Target, a terminase from an unclassified Bradyrhizobium: MAAEKPIPLVTYRPETAPEPPPQLDVIGSELWHGIVGEWDIADRAGRALLEQACAAYSMAERLRRQIAVDGDLIETGNGVGMKLNPMIMAEISARSLVARLLGRLGVLDTEPKRGPGRPPKPGGW

Starting design, a 67-residue minibinder: QLSKAEKIVMRAWVMEYMAKILKRVLEKGGEISKELKEQIGKISEAFFPDLTVEEFIEKLKELLKEQ

Predicted starting complex, target first:
């Protein structure tokens, strides 16, 4: 029996909001939903940039989780002292890519946009 | 590579992340090894190109004191 389950009232996906591409995992899809819930991204180029940003975000979050398991500092093999886990540079690079792609989408900047604007959702900000 | 706005976002994030790591190094009583300093230097050059690695490390230490 398909139960009549209540739809959460706080979950909002307008009819025009694009669905996340199937290649995105749960982590990347979380960022996707957050962005399309606040910004109207209808153009193909914008969706391609958003997909790449969400994928880079997922990579960064996965790297953060692995660093928590393996440690951010690793003992040097032949020396006294510690070095950074190589995954730290990879995480920073992935987060830089996220910032670059979101910046190109215009969703990081609170100043007036130069190019085609992405309006906020109606009824808010 | 990165726009001005993108650099502002990343610089704040990098400062906080690297300060946490440096705190752990200092808590272990360890010296900053040559290899660690090199890695920190690459990060500093990417996000704080007007600082030497020594100046960047000093700023991280100052951030830790303000906690």

The site is largely helical. It combines nonpolar target residues (Leu73, Leu84, Ile88, Met89, Ile92, Ala99) with charged ones (Asp72, Lys83, Glu91, Arg95, Arg100), and the binder meets it mainly through its first two helices. All structures here are computed models, and all binding outcomes are predictions rather than measurements. Each step modifies the reference, the best design so far, and is compared with it.

## Step 1: positions 6 and 13

It would seem that p.Glu6Gln/p.Trp13Phe leaves predicted affinity for the target higher. Both positions lie in helix 1. Glu6 rests against target Ala99 and Arg100, whereas Gln6 hydrogen-bonds to the Ala99 backbone and reaches Leu108. The smaller ring of Phe13 gives up target Glu91 but keeps Arg95, and binder Leu2 and Met18 gain contacts. Either replacement could be responsible, and both enter the reference.

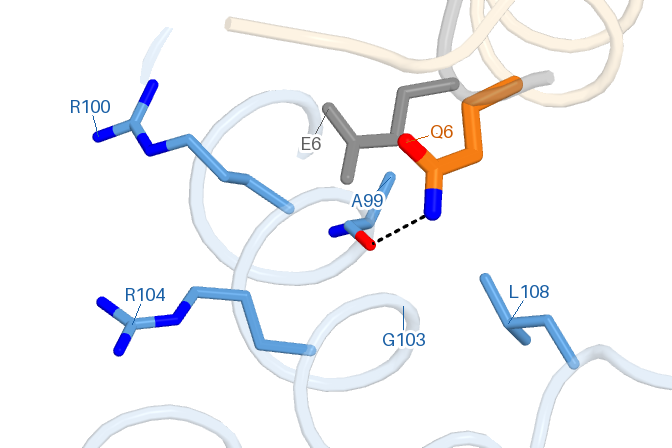
The p.Glu6Gln replacement near target Ala99, Arg100 and Leu108, with the old side chain gray, the new one orange and target residues blue. Throughout, dashed lines are the polar contacts of just the one model drawn; the text follows the consensus of the predictions, so the two can differ.

## Step 2: positions 10 and 39

For the p.Met10Tyr/p.Gln39Asp variant, modelled binding probably deteriorates. Met10 lies against target Arg95 and Ser96, while Tyr10 keeps only Ser96, and binder Gln6 loses its hydrogen bond. In helix 2, Asp39 preserves the contacts of Gln39 with target Lys83 and Leu84. Suspicion therefore falls on the rigid tyrosine ring, which may fit less well than a flexible methionine.

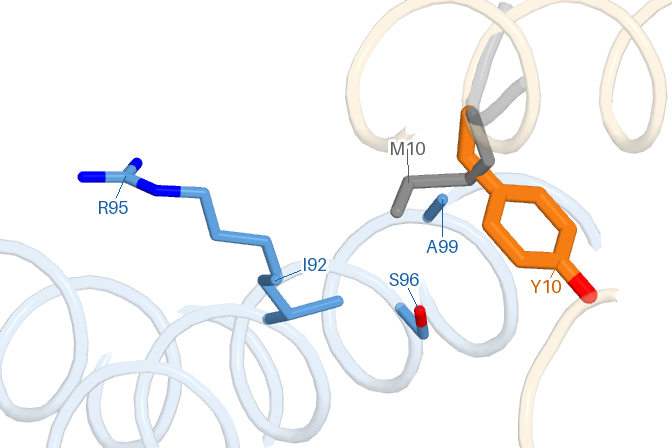
The p.Met10Tyr replacement beside target Arg95 and Ser96.

## Step 3: positions 17 and 43

With p.Tyr17Asn/p.Ile43Leu in place, the target is predicted to be engaged far worse than by the reference. No reliable pose emerges, so only the old contacts can guide us. Tyr17 covers target Ile88 and Ile92 and hydrogen-bonds to Glu91, a double role for which asparagine is probably too short and polar. Ile43 sits on target Met89 and Ile92, where leucine's different branching could also matter.

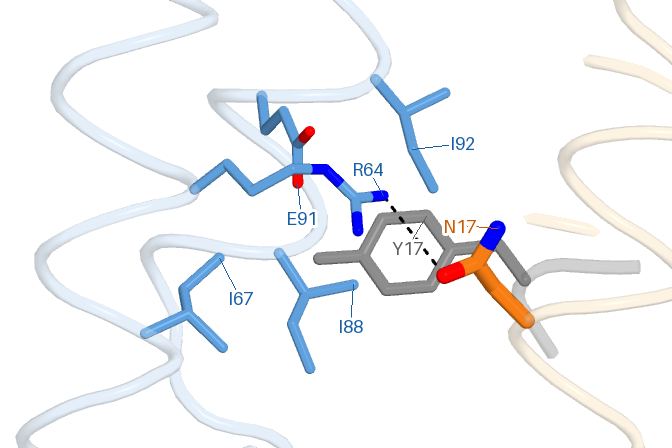
The p.Tyr17Asn replacement with target Ile88, Glu91 and Ile92.

## Step 4: positions 6 and 35

In this model, p.Gln6Met/p.Glu35Gln appears to leave the binder no better or worse at binding the target. Met6 trades the backbone hydrogen bond for packing on target Ala99 and still touches Leu108. Gln35, in helix 2, lies against target Lys83 as Glu35 does. Neither that hydrogen bond nor the charge at 35 seems essential, and the reference stands.

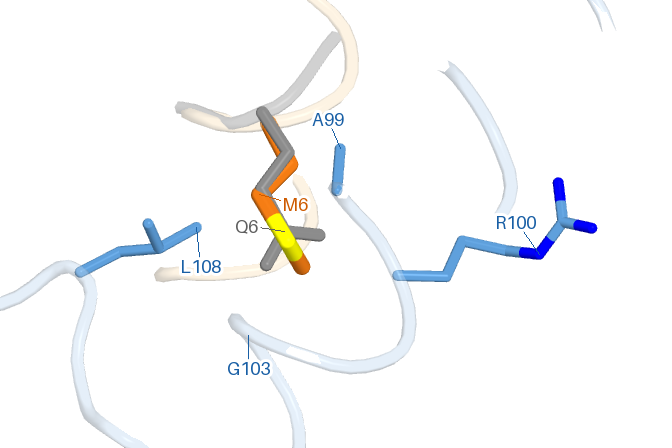
The p.Gln6Met replacement near target Ala99 and Leu108.

## Step 5: positions 21, 24 and 36

For the p.Ile21Leu/p.Arg24Asp/p.Leu36Tyr variant, predicted affinity relative to the reference falls steeply. Ile21 contacts target Asp72, Leu73 and Leu84, but Leu21 retains only Asp72. Arg24 forms a salt bridge with that same aspartate, whereas Asp24 brings a like charge close to it. Tyr36 adds target Leu73 to the Lys83 and Leu84 contacts of Leu36. Repulsion and lost nonpolar packing plausibly outweigh this gain.

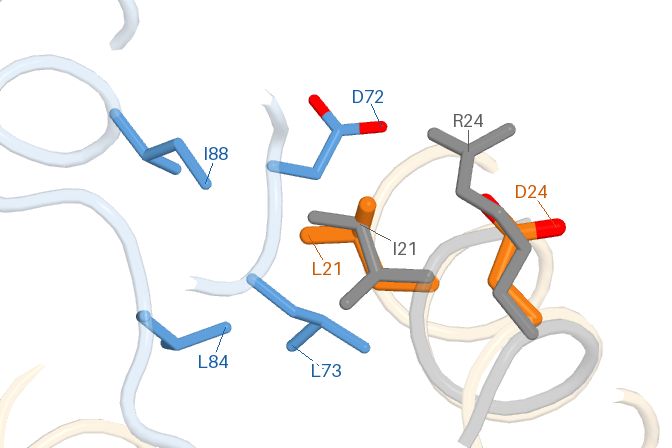
The p.Ile21Leu/p.Arg24Asp replacements facing target Asp72, Leu73 and Leu84.

## Step 6: positions 6 and 66

Relative to the reference, p.Gln6Glu/p.Glu66Ser strengthens the computed association with the target. The restored Glu6 gives up the backbone hydrogen bond but packs along target Ala99, Arg100, Gly103 and Leu108, and its negative charge may suit the arginine. Binder position 66, in helix 3, makes no lasting target contact with either side chain, though an indirect effect is possible. Both replacements are carried forward.

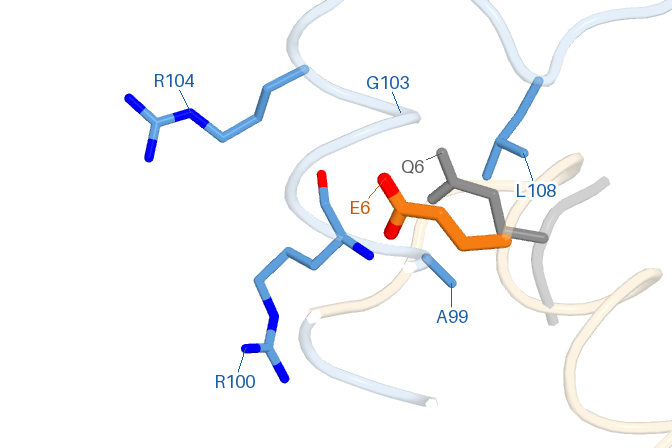
The p.Gln6Glu replacement alongside target Ala99, Arg100, Gly103 and Leu108.

## Step 7: positions 13, 21 and 35

It would seem that p.Phe13Tyr/p.Ile21Phe/p.Glu35Asp leaves predicted affinity much lower. The model cannot place this variant with confidence. In the reference, Phe13 rests on target Arg95, Ile21 nestles against Leu73 and Leu84, and Glu35 forms a salt bridge with Lys83. A ring at 21 may be too bulky, although the added hydroxyl at 13 and the shorter acid at 35 cannot be excluded.

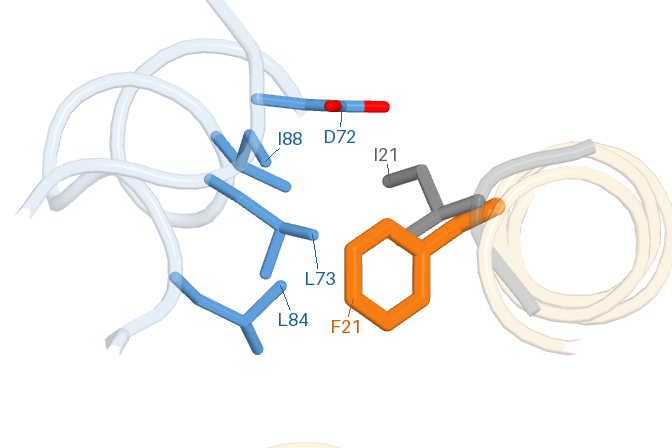
The p.Ile21Phe replacement beside target Asp72, Leu73 and Leu84.

## Step 8: positions 13 and 47

For the p.Phe13Met/p.Phe47Met variant, modelled binding probably deteriorates sharply. Met13 still touches target Arg95. In helix 2, Phe47 spans target Ile92 and Ser96, but Met47 reaches only Ile92. Binder Tyr17 also loses packing on target Glu91 and Ile92, and binder Ser33 loses its hydrogen bond to the Met82 backbone. Exchanging two rings for flexible chains seems to loosen the interface well beyond the replaced positions.

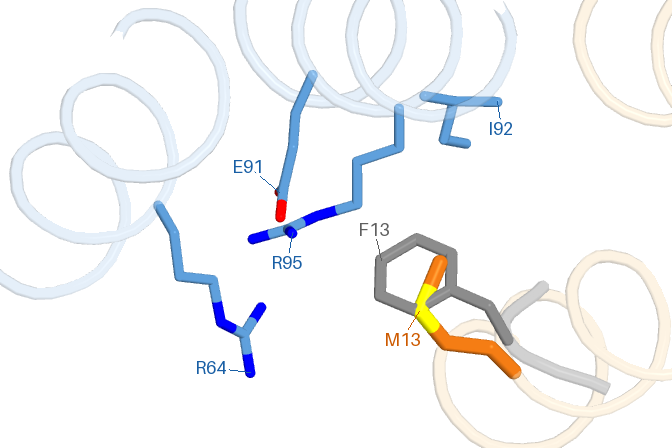
The p.Phe13Met replacement near target Glu91, Ile92 and Arg95.

## Step 9: positions 43 and 47

With p.Ile43Leu/p.Phe47Asp in place, the target is expected to be engaged far less well than by the reference. There is no trustworthy pose to inspect. Ile43 and Phe47 together cover target Met89, Ile92 and Ser96, and a carboxylate would be costly to bury on so nonpolar a surface. Leu43 also features in step 3, so it too remains suspect.

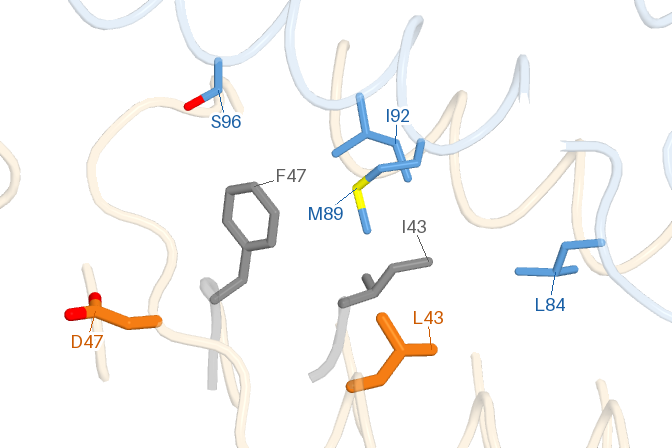
The p.Ile43Leu/p.Phe47Asp variant laid onto the earlier design's pose, near target Met89, Ile92 and Ser96.

## Step 10: positions 13 and 64

In this model, p.Phe13Pro/p.Leu64Ile appears to leave the binder better at binding the target. Pro13 abandons target Arg95, and binder position 64, in helix 3, has no stable contact before or after. The gains lie elsewhere: binder Glu6 leaves target Gly103 and Leu108 to hydrogen-bond with Ser96, and binder Val9 takes over from Met10 on target Ala99. Proline lacks the amide hydrogen needed for helical hydrogen bonding, so it may reshape the start of helix 1. This variant becomes the reference.

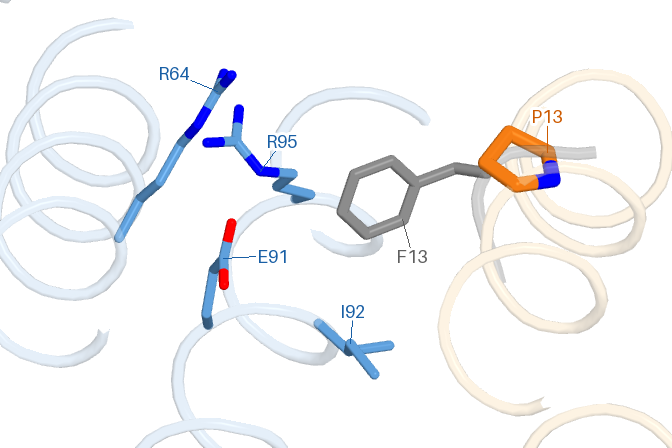
The p.Phe13Pro replacement opposite target Glu91, Ile92 and Arg95.

## Step 11: positions 13 and 42

For the p.Pro13Phe/p.Lys42Glu variant, predicted affinity falls relative to the reference. Phe13 regains target Arg95, but the Glu6 hydrogen bond to target Ser96 and the Val9 contact with Ala99 both disappear. In helix 2, Lys42 only grazes target Met89, and Glu42 has no persistent partner. The arrangement that accompanies proline may be worth more than the ring's contact.

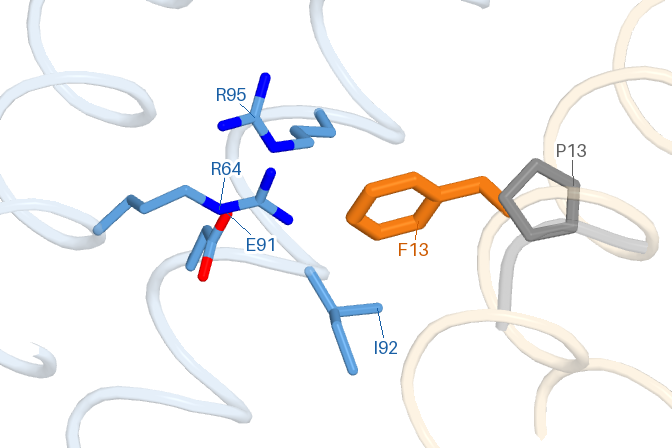
The p.Pro13Phe replacement near target Glu91 and Arg95.

## Step 12: positions 1 and 13

Relative to the reference, p.Gln1Ser/p.Pro13Phe weakens the modelled association. Ser1 brushes target Arg100, where Gln1 has no steady contact, and Phe13 packs against target Arg64 and Arg95. Again binder Glu6 leaves target Ser96 and Val9 leaves Ala99. Seeing the same losses with a different accompanying replacement points to the removal of proline.

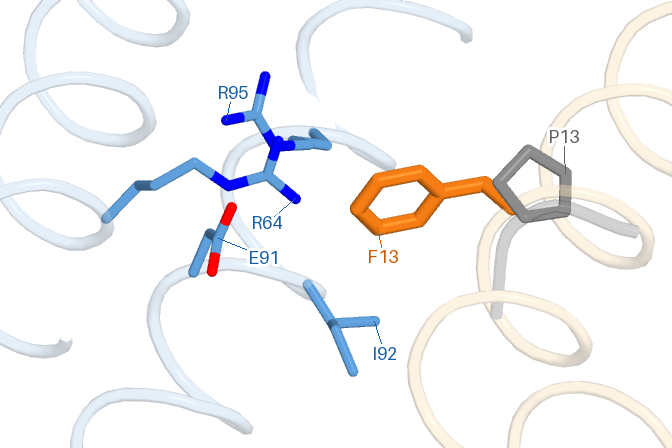
The p.Pro13Phe replacement beside target Arg64 and Arg95.

## Step 13: positions 21, 39 and 47

It would seem that p.Ile21His/p.Gln39Lys/p.Phe47Met leaves predicted affinity far lower. With no dependable pose, we can only infer causes. His21 would bring a polar ring to target Leu73 and Leu84. Lys39 would put a positive charge near target Lys83, where Gln39 hydrogen-bonds to the Leu84 backbone. Met47 removes the ring from target Ile92 and Ser96, as in step 8.

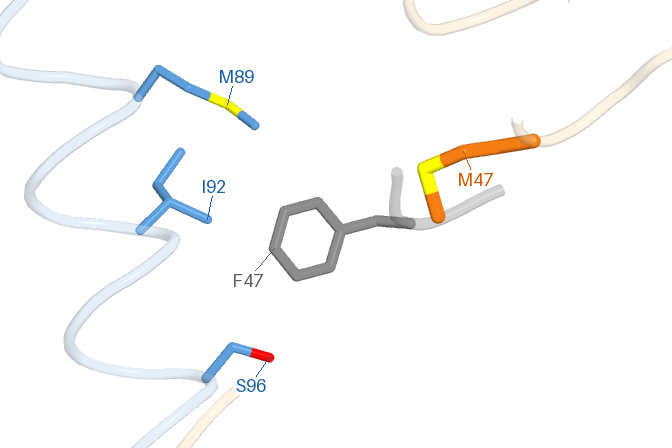
The p.Phe47Met replacement, with the variant laid onto the earlier design's pose, near target Ile92 and Ser96.

## Step 14: positions 35 and 47

For the p.Glu35Gln/p.Phe47Trp variant, modelled binding probably deteriorates greatly. Its placement on the target is uncertain. Gln35 cannot keep the salt bridge to target Lys83, but it appears tolerated in step 4. The likelier cause is Trp47, whose double ring may not fit where phenylalanine meets target Ile92 and Ser96.

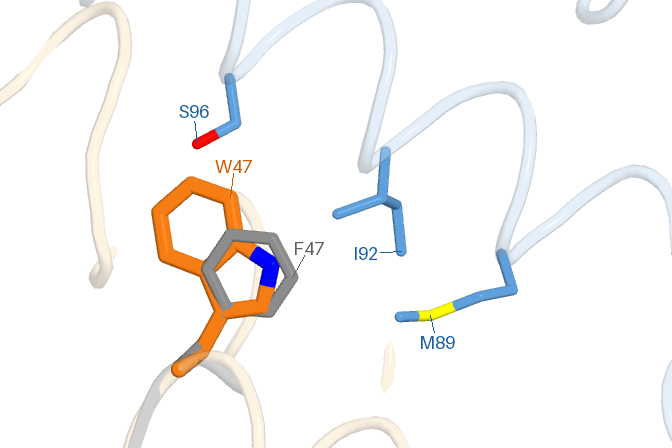
The p.Phe47Trp replacement, with the variant superposed on the earlier design's pose, by target Met89, Ile92 and Ser96.

## Step 15: positions 25 and 46

With p.Val25Ile/p.Ala46Gly in place, predicted engagement of the target is far worse than for the reference. Ile25 packs on target Leu73 just as Val25 does, and Gly46 loses only a glancing contact with target Met89. These local changes hardly explain so large a drop. Glycine may destabilize helix 2, or the extra methyl group at 25 may shift helix 1, where Met10, Tyr17 and Met18 lose contacts with target Ile92, Ile88 and Leu84, respectively.

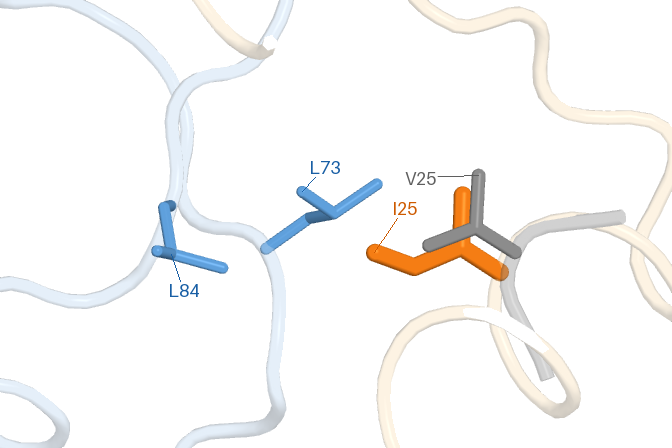
The p.Val25Ile replacement near target Leu73 and Leu84, with the old binder laid onto the new pose.

## Step 16: positions 21, 24 and 47

In this model, p.Ile21Trp/p.Arg24Gln/p.Phe47Tyr appears to leave the binder much worse at binding the target. The prediction settles on no convincing pose. Trp21 could crowd target Leu73 and Leu84, neutral Gln24 cannot form the salt bridge to Asp72, and Tyr47 would add a hydroxyl near Ile92 and Ser96. Their separate costs are unknown.

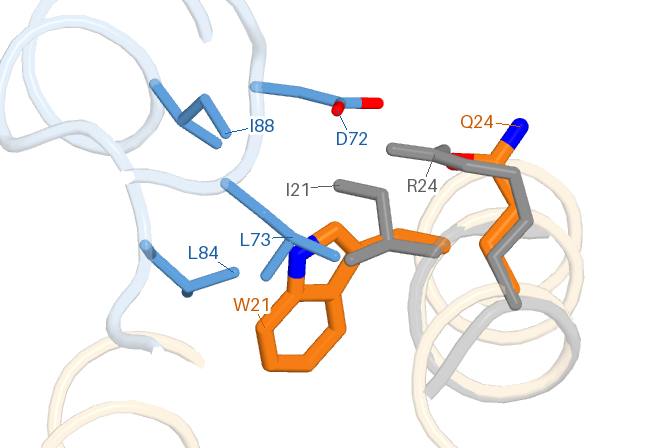
The p.Ile21Trp/p.Arg24Gln replacements, with the variant laid onto the earlier design's pose, facing target Asp72, Leu73 and Leu84.

## Step 17: positions 12, 13 and 42

For the p.Ala12Pro/p.Pro13Phe/p.Lys42Glu variant, predicted affinity rises relative to the reference. Position 12 has no lasting target contact as alanine or proline, and Glu42, like Lys42, just skims target Met89. Phe13 recovers target Arg95, yet this time binder Glu6 keeps its hydrogen bond to Ser96 and Val9 stays on Ala99. The variant differs from that of step 11 only by Pro12, which isolates the proline's benefit in this background. It presumably preserves the arrangement of helix 1 while freeing position 13 for a ring. All three replacements are kept.

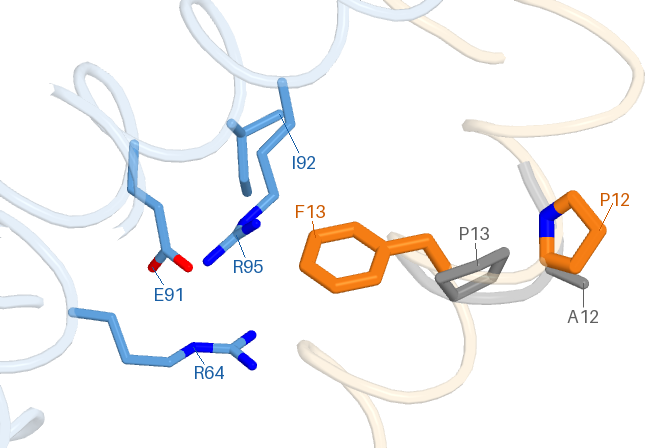
The p.Ala12Pro/p.Pro13Phe replacements near target Glu91, Ile92 and Arg95.

## What the predictions favor

The best design is that of step 17: QLSKAEKIVMRPFVMEYMAKILKRVLEKGGEISKELKEQIGEISEAFFPDLTVEEFIEKLKELIKSQ

It differs from the start by p.Ala12Pro/p.Trp13Phe/p.Lys42Glu/p.Leu64Ile/p.Glu66Ser. It is predicted to bind far better than the starting design, with a confidently modelled interface.

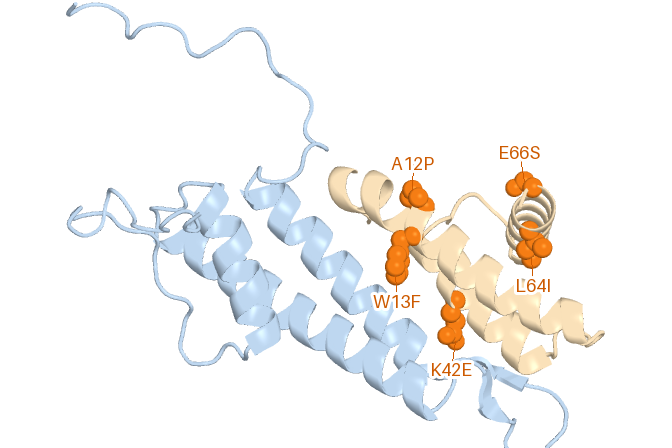
The whole final complex, with the target pale blue, the binder pale orange and side chains that differ from the start as orange spheres.

The predictions favor a closely fitted nonpolar core. Binder Met10, Val14, Tyr17, Ile43 and Phe47 cover the target helix around Ile88, Met89 and Ile92, while the aliphatic Ile21, Val25 and Leu36 cover target Leu73 and Leu84. Every variant altering Ile21, Ile43 or Phe47 fares far worse, though always with other replacements present.

Polar partners complete the fit. Binder Glu6 pairs with target Ser96 and Arg100, Tyr17 with Glu91, and Arg24 with Asp72, while Ser33 and Gln39 hydrogen-bond to the target backbone at Met82 and Leu84. The models also prefer a proline at binder position 12, together with Phe13 on target Arg95 and Val9 on Ala99.

They argue against rings at binder position 21, an acid facing target Asp72, a short polar side chain at 17, and anything tried in place of phenylalanine at 47. Even the modest pairing of isoleucine at 25 with glycine at 46 is best avoided.